The target was a DUF1579 domain-containing protein, of which the sequence below may be a single domain. Its binding site lay across several β-strands and the adjoining loops, where exposed valines formed a hydrophobic patch among arginines and other polar residues.

Target sequence: MTSDFNFLFGRWAVSHRRLKQRHVGSDDWIHFDGVVVCEPRLDGVINVEEHRQEGKPFGFALRTFDLKTRRWSIYWVNPADGLLQAPVHGGFQRGVGVFEGEDVDDGRPIRARYVWSGITADSARWEQAFSLDGGRTWETNWVMDFVRSEAV

Starting sequence of the 78-residue minibinder: MKIEFDPEKGKPEIVIEKSKMPDGSTPVMVEINAVKDGKVEPSTEPDVYNLNDPEDKKEVEEAVAKVKEYQKLYAKLQ

Structure prediction before any mutation:
């Protein structure tokens, strides 16, 4: 539904952790903090999400709702090159959003998966996982814990 | 979850990934893949279930049983 991301609109403090090296069985994570602002466009058919770290642009997410298929597409934009990356697709079931797509990681074909979960009025979690084996096994490599940072 | 038998896509496999949430819930993500010539492709989009819900538990168990049935049918066609 176009309202699926309404929980995310507004301003957030985000605690990040990201694996230093992927696909090597490591549990060595880097930790950092950021700020997110998410806003609707086109009456919720689209939303935009800007990430900042230490006051600098860190990334941008564009989400689009296909009104025919009733699926979301999520696109990331890296500020270093300004290009839309390959999307993931999916939706929400039982309060959990699951989104998958094909991508490339360090020259290797992978499947990417985003999971939105633990959603409340003031908190949420986002996780990214990659699979090297077509979706048989997954390694979580990035987690964002969102806490709403200002009064509505 | 709708599970269809399509032997041209390959041998069906079910993937179930369990997670634990801060609210104490334990959602599972369920996906069915097809394997052909060593290549794995999704046959379904992922579905989410809560195994504490008896109806959800039943649906996951039925999906596992149906995939096993289709694996046997696939083997007969080889």
């Amino acid at each position: 539904m176009t309202s699926d991301f309404n929980f995310l609109f507004g301003r957030w403090a985000v605690s990040h952790r990201r694996l230093k090296q992927r696909h090597v069985g490591s549990d060595d994570w880097i930790h950092f903090d950021g700020v997110v602002v998410c806003e609707p466009r086109l009456d919720g058919v689209i939303n935009v999400e800007e990430h900042r770290q230490e006051g600098k642009p860190f990334g941008f997410a564009l989400r689009t709702f296909d009104l025919k298929t009733r699926r979301w597409s999520i696109y990331w934009v890296n500020p270093a090159d300004g290009l839309l990356q390959a999307p993931v697709h999916g939706g929400f079931q039982r309060g959990v959003g699951v989104f998958e797509g094909e991508d490339v990681d360090d020259g290797r074909p992978i499947r990417a998966r985003y999971v939105w979960s633990g959603i409340t009025a003031d908190s949420a979690r986002w996780e990214q996982a990659f699979s090297l084996d077509g979706g048989r096994t997954w390694e979580t490599n990035w987690v964002m814990d969102f806490v709403r940072s200002e009064a509505v | 979850m709708k599970i269809e038998f399509d032997p041209e896509k390959g041998k069906p496999e079910i993937v179930i990934e369990k997670s634990k949430m801060p609210d104490g819930s334990t959602p599972v993500m369920v996906e069915i893949n097809a394997v052909k010539d060593g290549k794995v492709e999704p046959s379904t989009e992922p579905d989410v279930y809560n195994l504490n819900d008896p109806e959800d538990k039943k649906e996951v168990e039925e999906a596992v049983a149906k995939v096993k049935e289709y694996q046997k049918l696939y083997a007969k066609l080889q």

In the starting complex, binder M29 lay against target V98, R113 and V115, while binder P46 and V48 met the target between Q93 and E100. Acidic binder residues paired with target R71, R94, R111, R113 and R136.

All structures were predicted, and each outcome was judged by a computed interface score, with nothing measured in a laboratory. Each step ranked a variant against the parent sequence, meaning the best design up to that point.

## Step 1: M29I

M29I, in the binder's second strand, scored far above the starting sequence and was carried forward. The isoleucine lay against target V98, R113 and V115, just as the methionine had. Nearby, binder E17 gained contact with target W138, and binder E31 formed a salt bridge with target R113. Isoleucine is β-branched, well suited to strands and less flexible than methionine, so it may have offered the same patch a firmer surface.

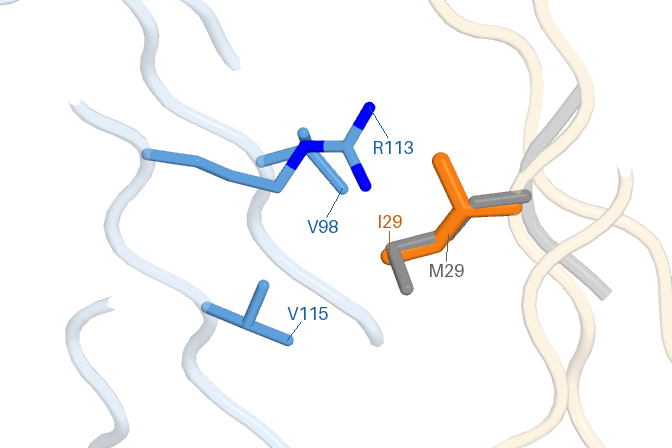
Binder mutation M29I, with the old side chain in gray, the new one in orange, and target V98, R113 and V115 in blue. Only one of the repeated predictions is pictured each time, with dashes for its possible hydrogen bonds; some don't hold up in repeat predictions, and the text doesn't count them.

## Step 2: P46N

P46N, in the loop before the binder's fourth strand, was predicted to destabilize the complex severely and was dropped. The proline had rested on target V98 and E100 while its backbone hydrogen-bonded to target Q93. With asparagine, the binder could not be placed reliably, leaving no new contacts to interpret. The proline ring probably supplied both a nonpolar surface and a constrained backbone, which a flexible, polar residue could not replace.

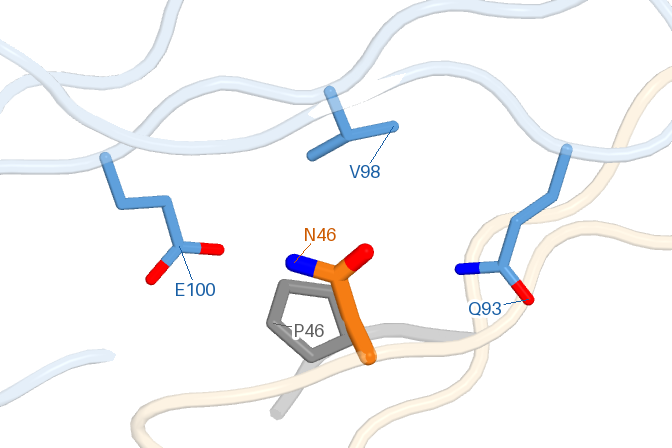
Binder mutation P46N, shown with target Q93, V98 and E100.

## Step 3: V35F

V35F, in the second strand, scored below the parent sequence, so the valine stayed. It had only grazed target R136, whereas the phenylalanine made fuller contact. However, binder I29 lost its contact with target R113, and binder Y49 lost its contact with target R94. Making room for the ring may have shifted the binder, trading a local gain for poorer packing elsewhere.

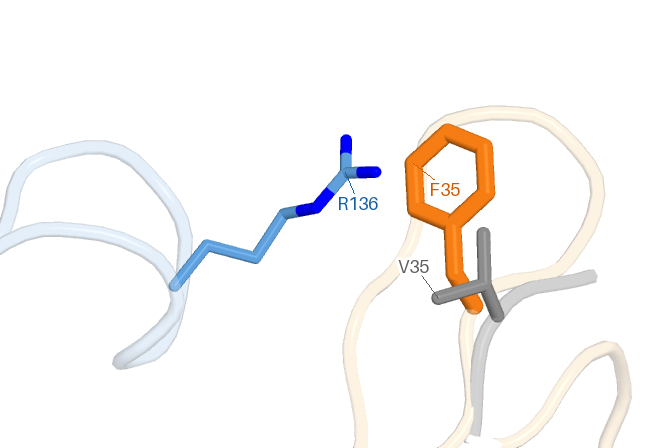
Binder mutation V35F beside target R136.

## Step 4: D47E

D47E, in the fourth strand, was predicted to be helpful and joined M29I in the parent sequence. Aspartate and glutamate both made only marginal contact with target Q93, so the contacts did not explain the gain. Glutamate keeps the charge and is generally more at home in a β-strand, which might have benefited the binder's own fold.

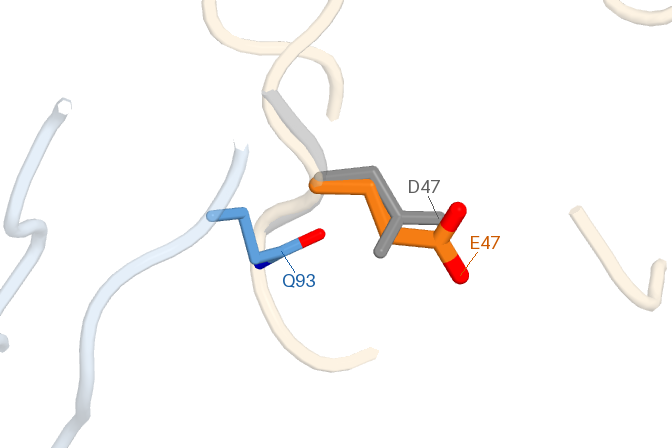
Binder mutation D47E, shown with target Q93.

## Step 5: P27F

P27F, in the second strand, was superior by the score and was kept. The proline had touched only target V96, while the phenylalanine also reached V115 and S117. Contacts between binder M21 and target S117, and between binder V35 and target R136, were lost. Broader coverage of the valine patch plausibly outweighed those losses, although removing a proline from a strand could also have contributed.

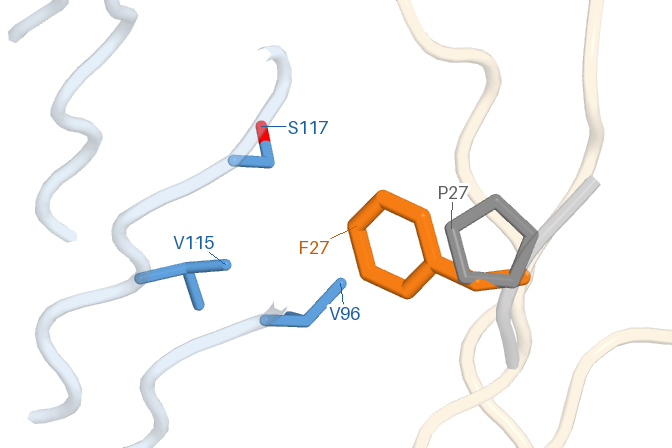
Binder mutation P27F with target V96, V115 and S117.

## Step 6: D56Y

D56Y, in the binder's first helix, was expected to hurt and was not retained. The aspartate had both touched target R94 and formed a salt bridge with it. Tyrosine still lay against the arginine but offered no negative charge. Binder V48 also gained contact with target V98, while binder I29 lost target V115. The simplest inference was that an aromatic contact could not make up for the lost ion pair.

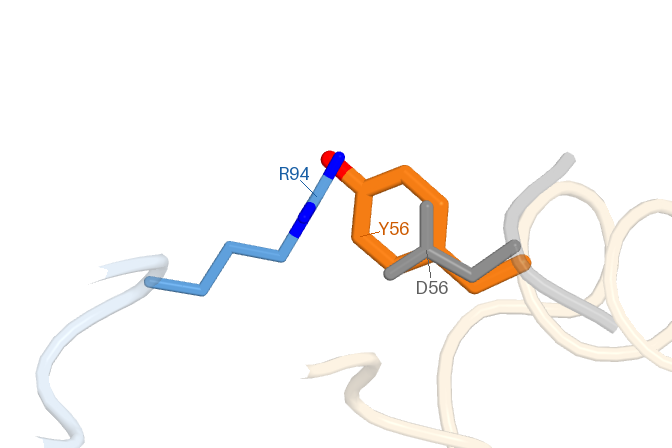
Binder mutation D56Y next to target R94.

## Step 7: E17T

E17T, in the first strand, scored about level with the parent sequence, which stayed unchanged. The glutamate had leaned on target W138, and the shorter threonine instead hydrogen-bonded to target R113. Binder I29 again lost target V115, suggesting that this loss alone need not be costly. One interaction at position 17 appeared to have been exchanged for another of similar worth.

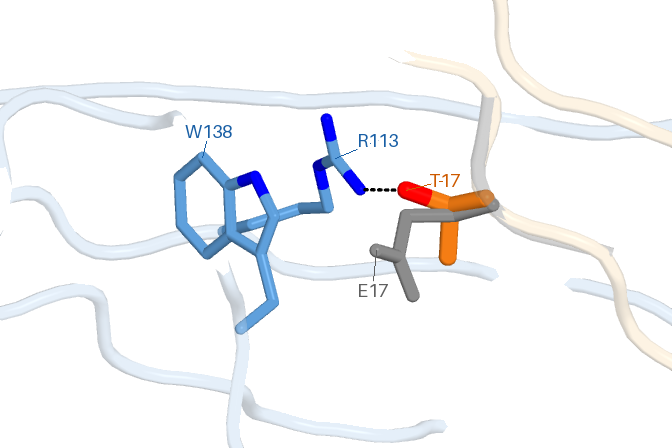
Binder mutation E17T with target R113 and W138.

## Step 8: V48K

V48K, in the fourth strand, scored far below the parent sequence and was discarded. The valine had sat against target Q93 and V96, with its backbone hydrogen-bonded to target Q93 and R94. The lysine variant gave no trustworthy model of the complex. A long, positively charged side chain was probably a poor match for a partly hydrophobic spot beside an arginine, and it may have disturbed the backbone pairing too.

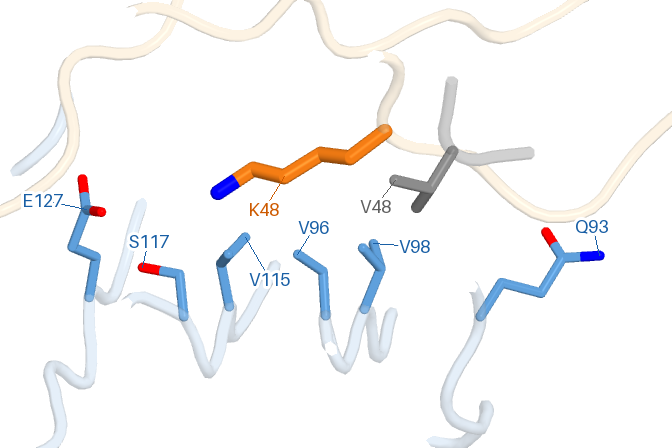
Binder mutation V48K, shown with target Q93, V96, V98, V115, S117 and E127.

## Step 9: E45D

E45D, in the loop before the fourth strand, was predicted to be harmless but offered no advantage and was left out. The glutamate had formed a salt bridge with target R71. Aspartate, shorter by one methylene group, made no consistent contact with the target. That bridge therefore seemed to contribute little, as is common for ion pairs exposed to water.

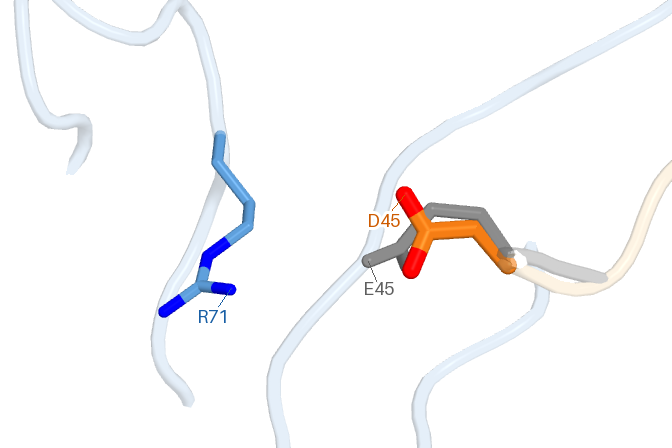
Binder mutation E45D and target R71.

## Step 10: I29Q+Y49Q

I29Q+Y49Q, in the second and fourth strands, was predicted to be very harmful, and neither mutation was kept. Binder I29 had covered target V98, R113 and V115, and binder Y49 had rested on target R94. With two glutamines, no dependable binding arrangement emerged. Putting a polar amide against the valine patch was a plausible cause, but neither mutation was tested alone, so the loss could not be assigned to one.

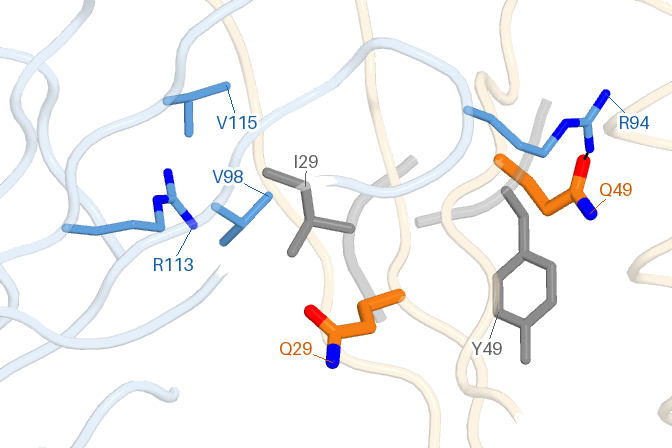
Binder mutations I29Q+Y49Q with target R94, V98, R113 and V115.

## Step 11: E17R+F27L

E17R+F27L, in the first and second strands, was far inferior by the score and was rejected. In place of the glutamate's contact with target W138, the arginine formed a salt bridge with target E127 and a hydrogen bond to target T140, but it also brought its positive charge close to target R113. The leucine retained target V96 without reaching V115 or S117, and binder I29 lost target R113. Charge repulsion, thinner packing or both may have outweighed the new polar contacts.

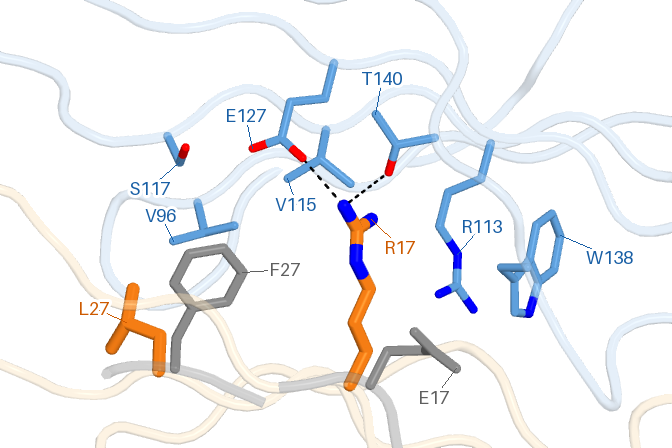
Binder mutations E17R+F27L among target V96, R113, V115, S117, E127, W138 and T140.

## Step 12: V35I+V48S

V35I+V48S, in the second and fourth strands, was predicted to destabilize the complex and was set aside. Like the valine before it, binder I35 only brushed target R136. Binder S48 kept the contact with target V96 and the backbone hydrogen bond to target R94. It also hydrogen-bonded to the backbone of target Q93, but lacked the valine's packing against that residue, and binder P46 lost its own bond to Q93.

Farther away, binder S19 gained a hydrogen bond to target E127, and binder K20 and P22 met target R125. The changes around Q93 made the serine the likelier cause, though the paired mutations left that unproven.

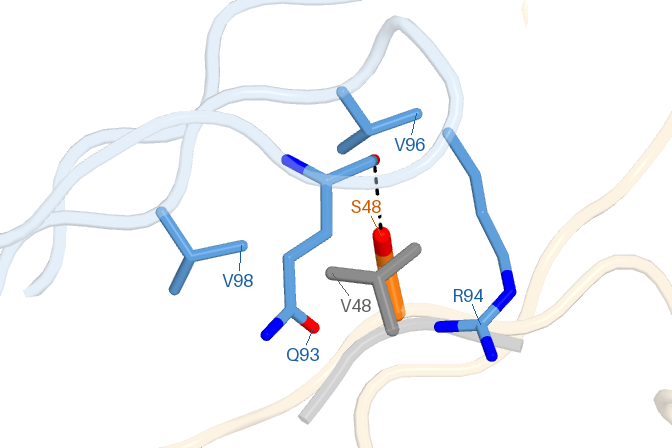
Binder mutation V48S with target Q93, R94, V96 and V98.

## Step 13: Y49W

Y49W, in the fourth strand, was expected neither to help nor to hurt, and the tyrosine remained. Both rings lay against target R94, with no other change in contacts. Aromatic faces commonly stack on arginine, and the larger ring apparently added nothing useful here.

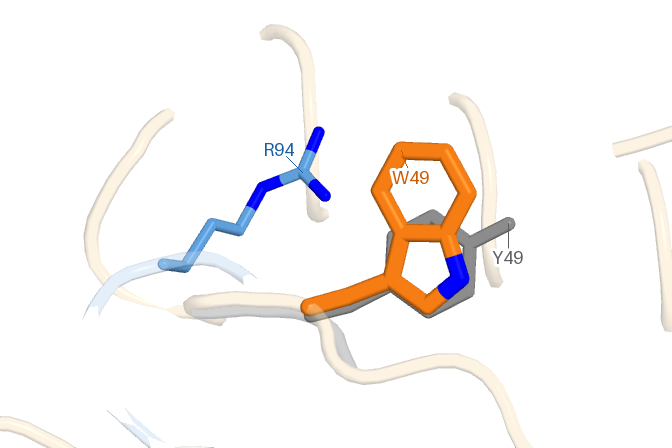
Binder mutation Y49W beside target R94.

## Step 14: E17T+S19I

E17T+S19I, both in the first strand, scored above the parent sequence, and the pair was carried forward. Binder T17 gave up the glutamate's contact with target W138 to lie against target R113 and hydrogen-bond to it. Binder S19 had grazed target E127, whereas I19 lightly touched target V96, V115 and S117. Binder V35 regained fuller contact with target R136, while binder F27 lost target V115 and S117, and binder E31 lost its salt bridge with target R111.

E17T alone had been neutral on the same parent sequence, so S19I made the difference, either by itself or together with the threonine. A strand-favoring, nonpolar residue may have suited the edge of the valine patch, although such faint contacts did not fully explain the gain.

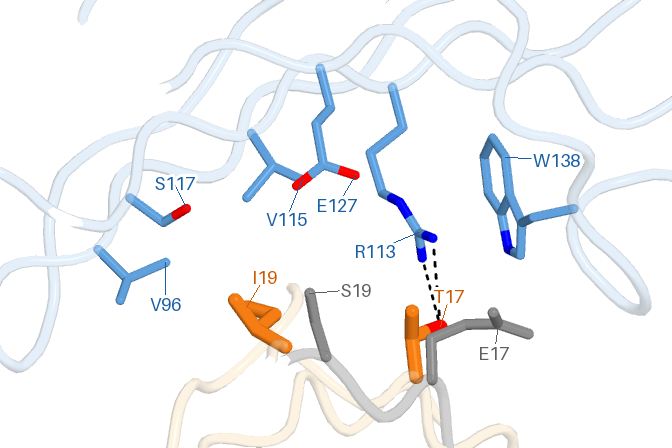
Binder mutations E17T+S19I with target V96, R113, V115, S117, E127 and W138.

## Step 15: Y49R

Y49R, in the fourth strand, scored about the same as the parent sequence and was not adopted. Like the tyrosine, the arginine lay against target R94, despite bringing two positive charges together. Binder I29 lost contact with target V115, and binder V35 with target R136. Arginine's flat guanidinium group can stack much as a ring does, which might explain why tyrosine, tryptophan and arginine were all tolerated.

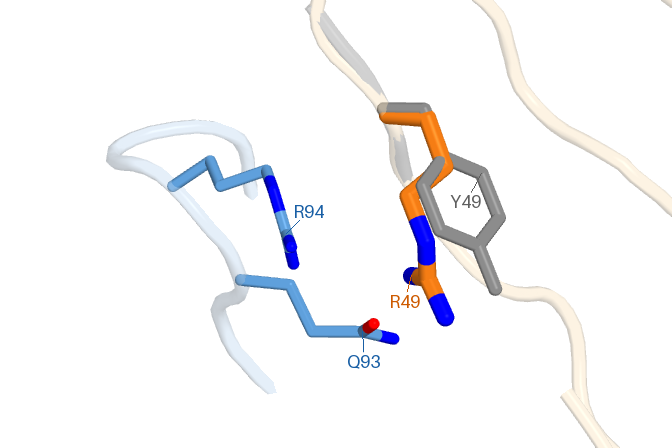
Binder mutation Y49R with target Q93 and R94.

## Step 16: E45D

The loop mutation E45D, now made in the parent sequence carrying T17 and I19, was again predicted to be harmless without being helpful, and it was not kept. The salt bridge to target R71 disappeared, and the aspartate found no lasting partner. The same result in two backgrounds strengthened the inference that this bridge was dispensable.

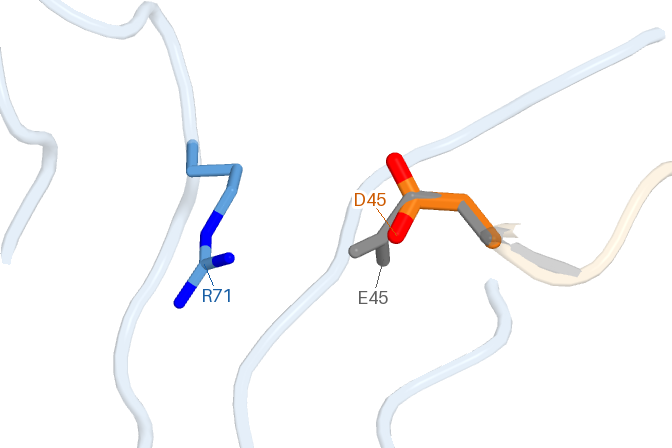
Binder mutation E45D, shown with target R71.

## The final design and what the target favors

The best design came from step 14 and carried E17T+S19I+P27F+M29I+D47E. It scored far above the starting sequence, and its interface was predicted with confidence.

Final sequence: MKIEFDPEKGKPEIVITKIKMPDGSTFVIVEINAVKDGKVEPSTEPEVYNLNDPEDKKEVEEAVAKVKEYQKLYAKLQ

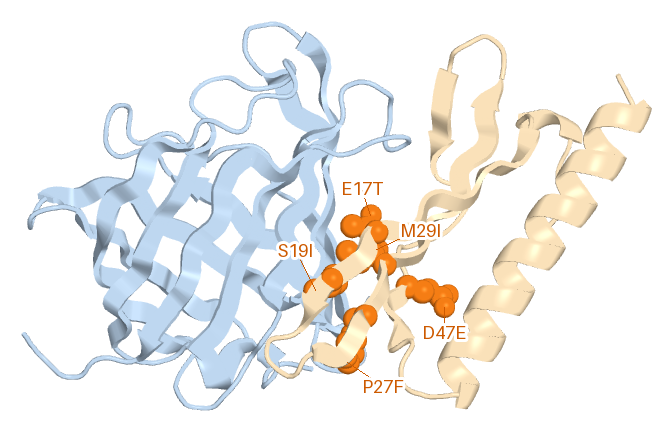
The whole final complex, with the target in pale blue, the binder in pale orange and the side chains that differ from the start as orange spheres.

The predictions favored nonpolar coverage of target V96, V98 and V115. Isoleucine at binder position 29 gave the largest gain, phenylalanine outscored proline at 27, and isoleucine at 19 helped alongside threonine at 17. Binder P46 and V48 combined compact nonpolar side chains with backbone hydrogen bonds to target Q93 and, for V48, R94. Every variant that put a polar or charged residue at 29, 46 or 48 scored lower, though some carried a second mutation.

Around that core, the predictions favored keeping binder D56 paired with target R94, and preferred glutamate to aspartate at binder position 47 for reasons the contacts did not show. Binder position 49 accepted several large side chains with flat groups, and position 45 could do without its salt bridge. The predictions argued against a bulky ring at binder position 35 and, less certainly, against a positive charge at 17 near target R113 or a smaller side chain at 27, which were only tested together. Overall, they favored preserving the packing on the valine patch and the neighboring backbone pairing over adding polar contacts at the rim.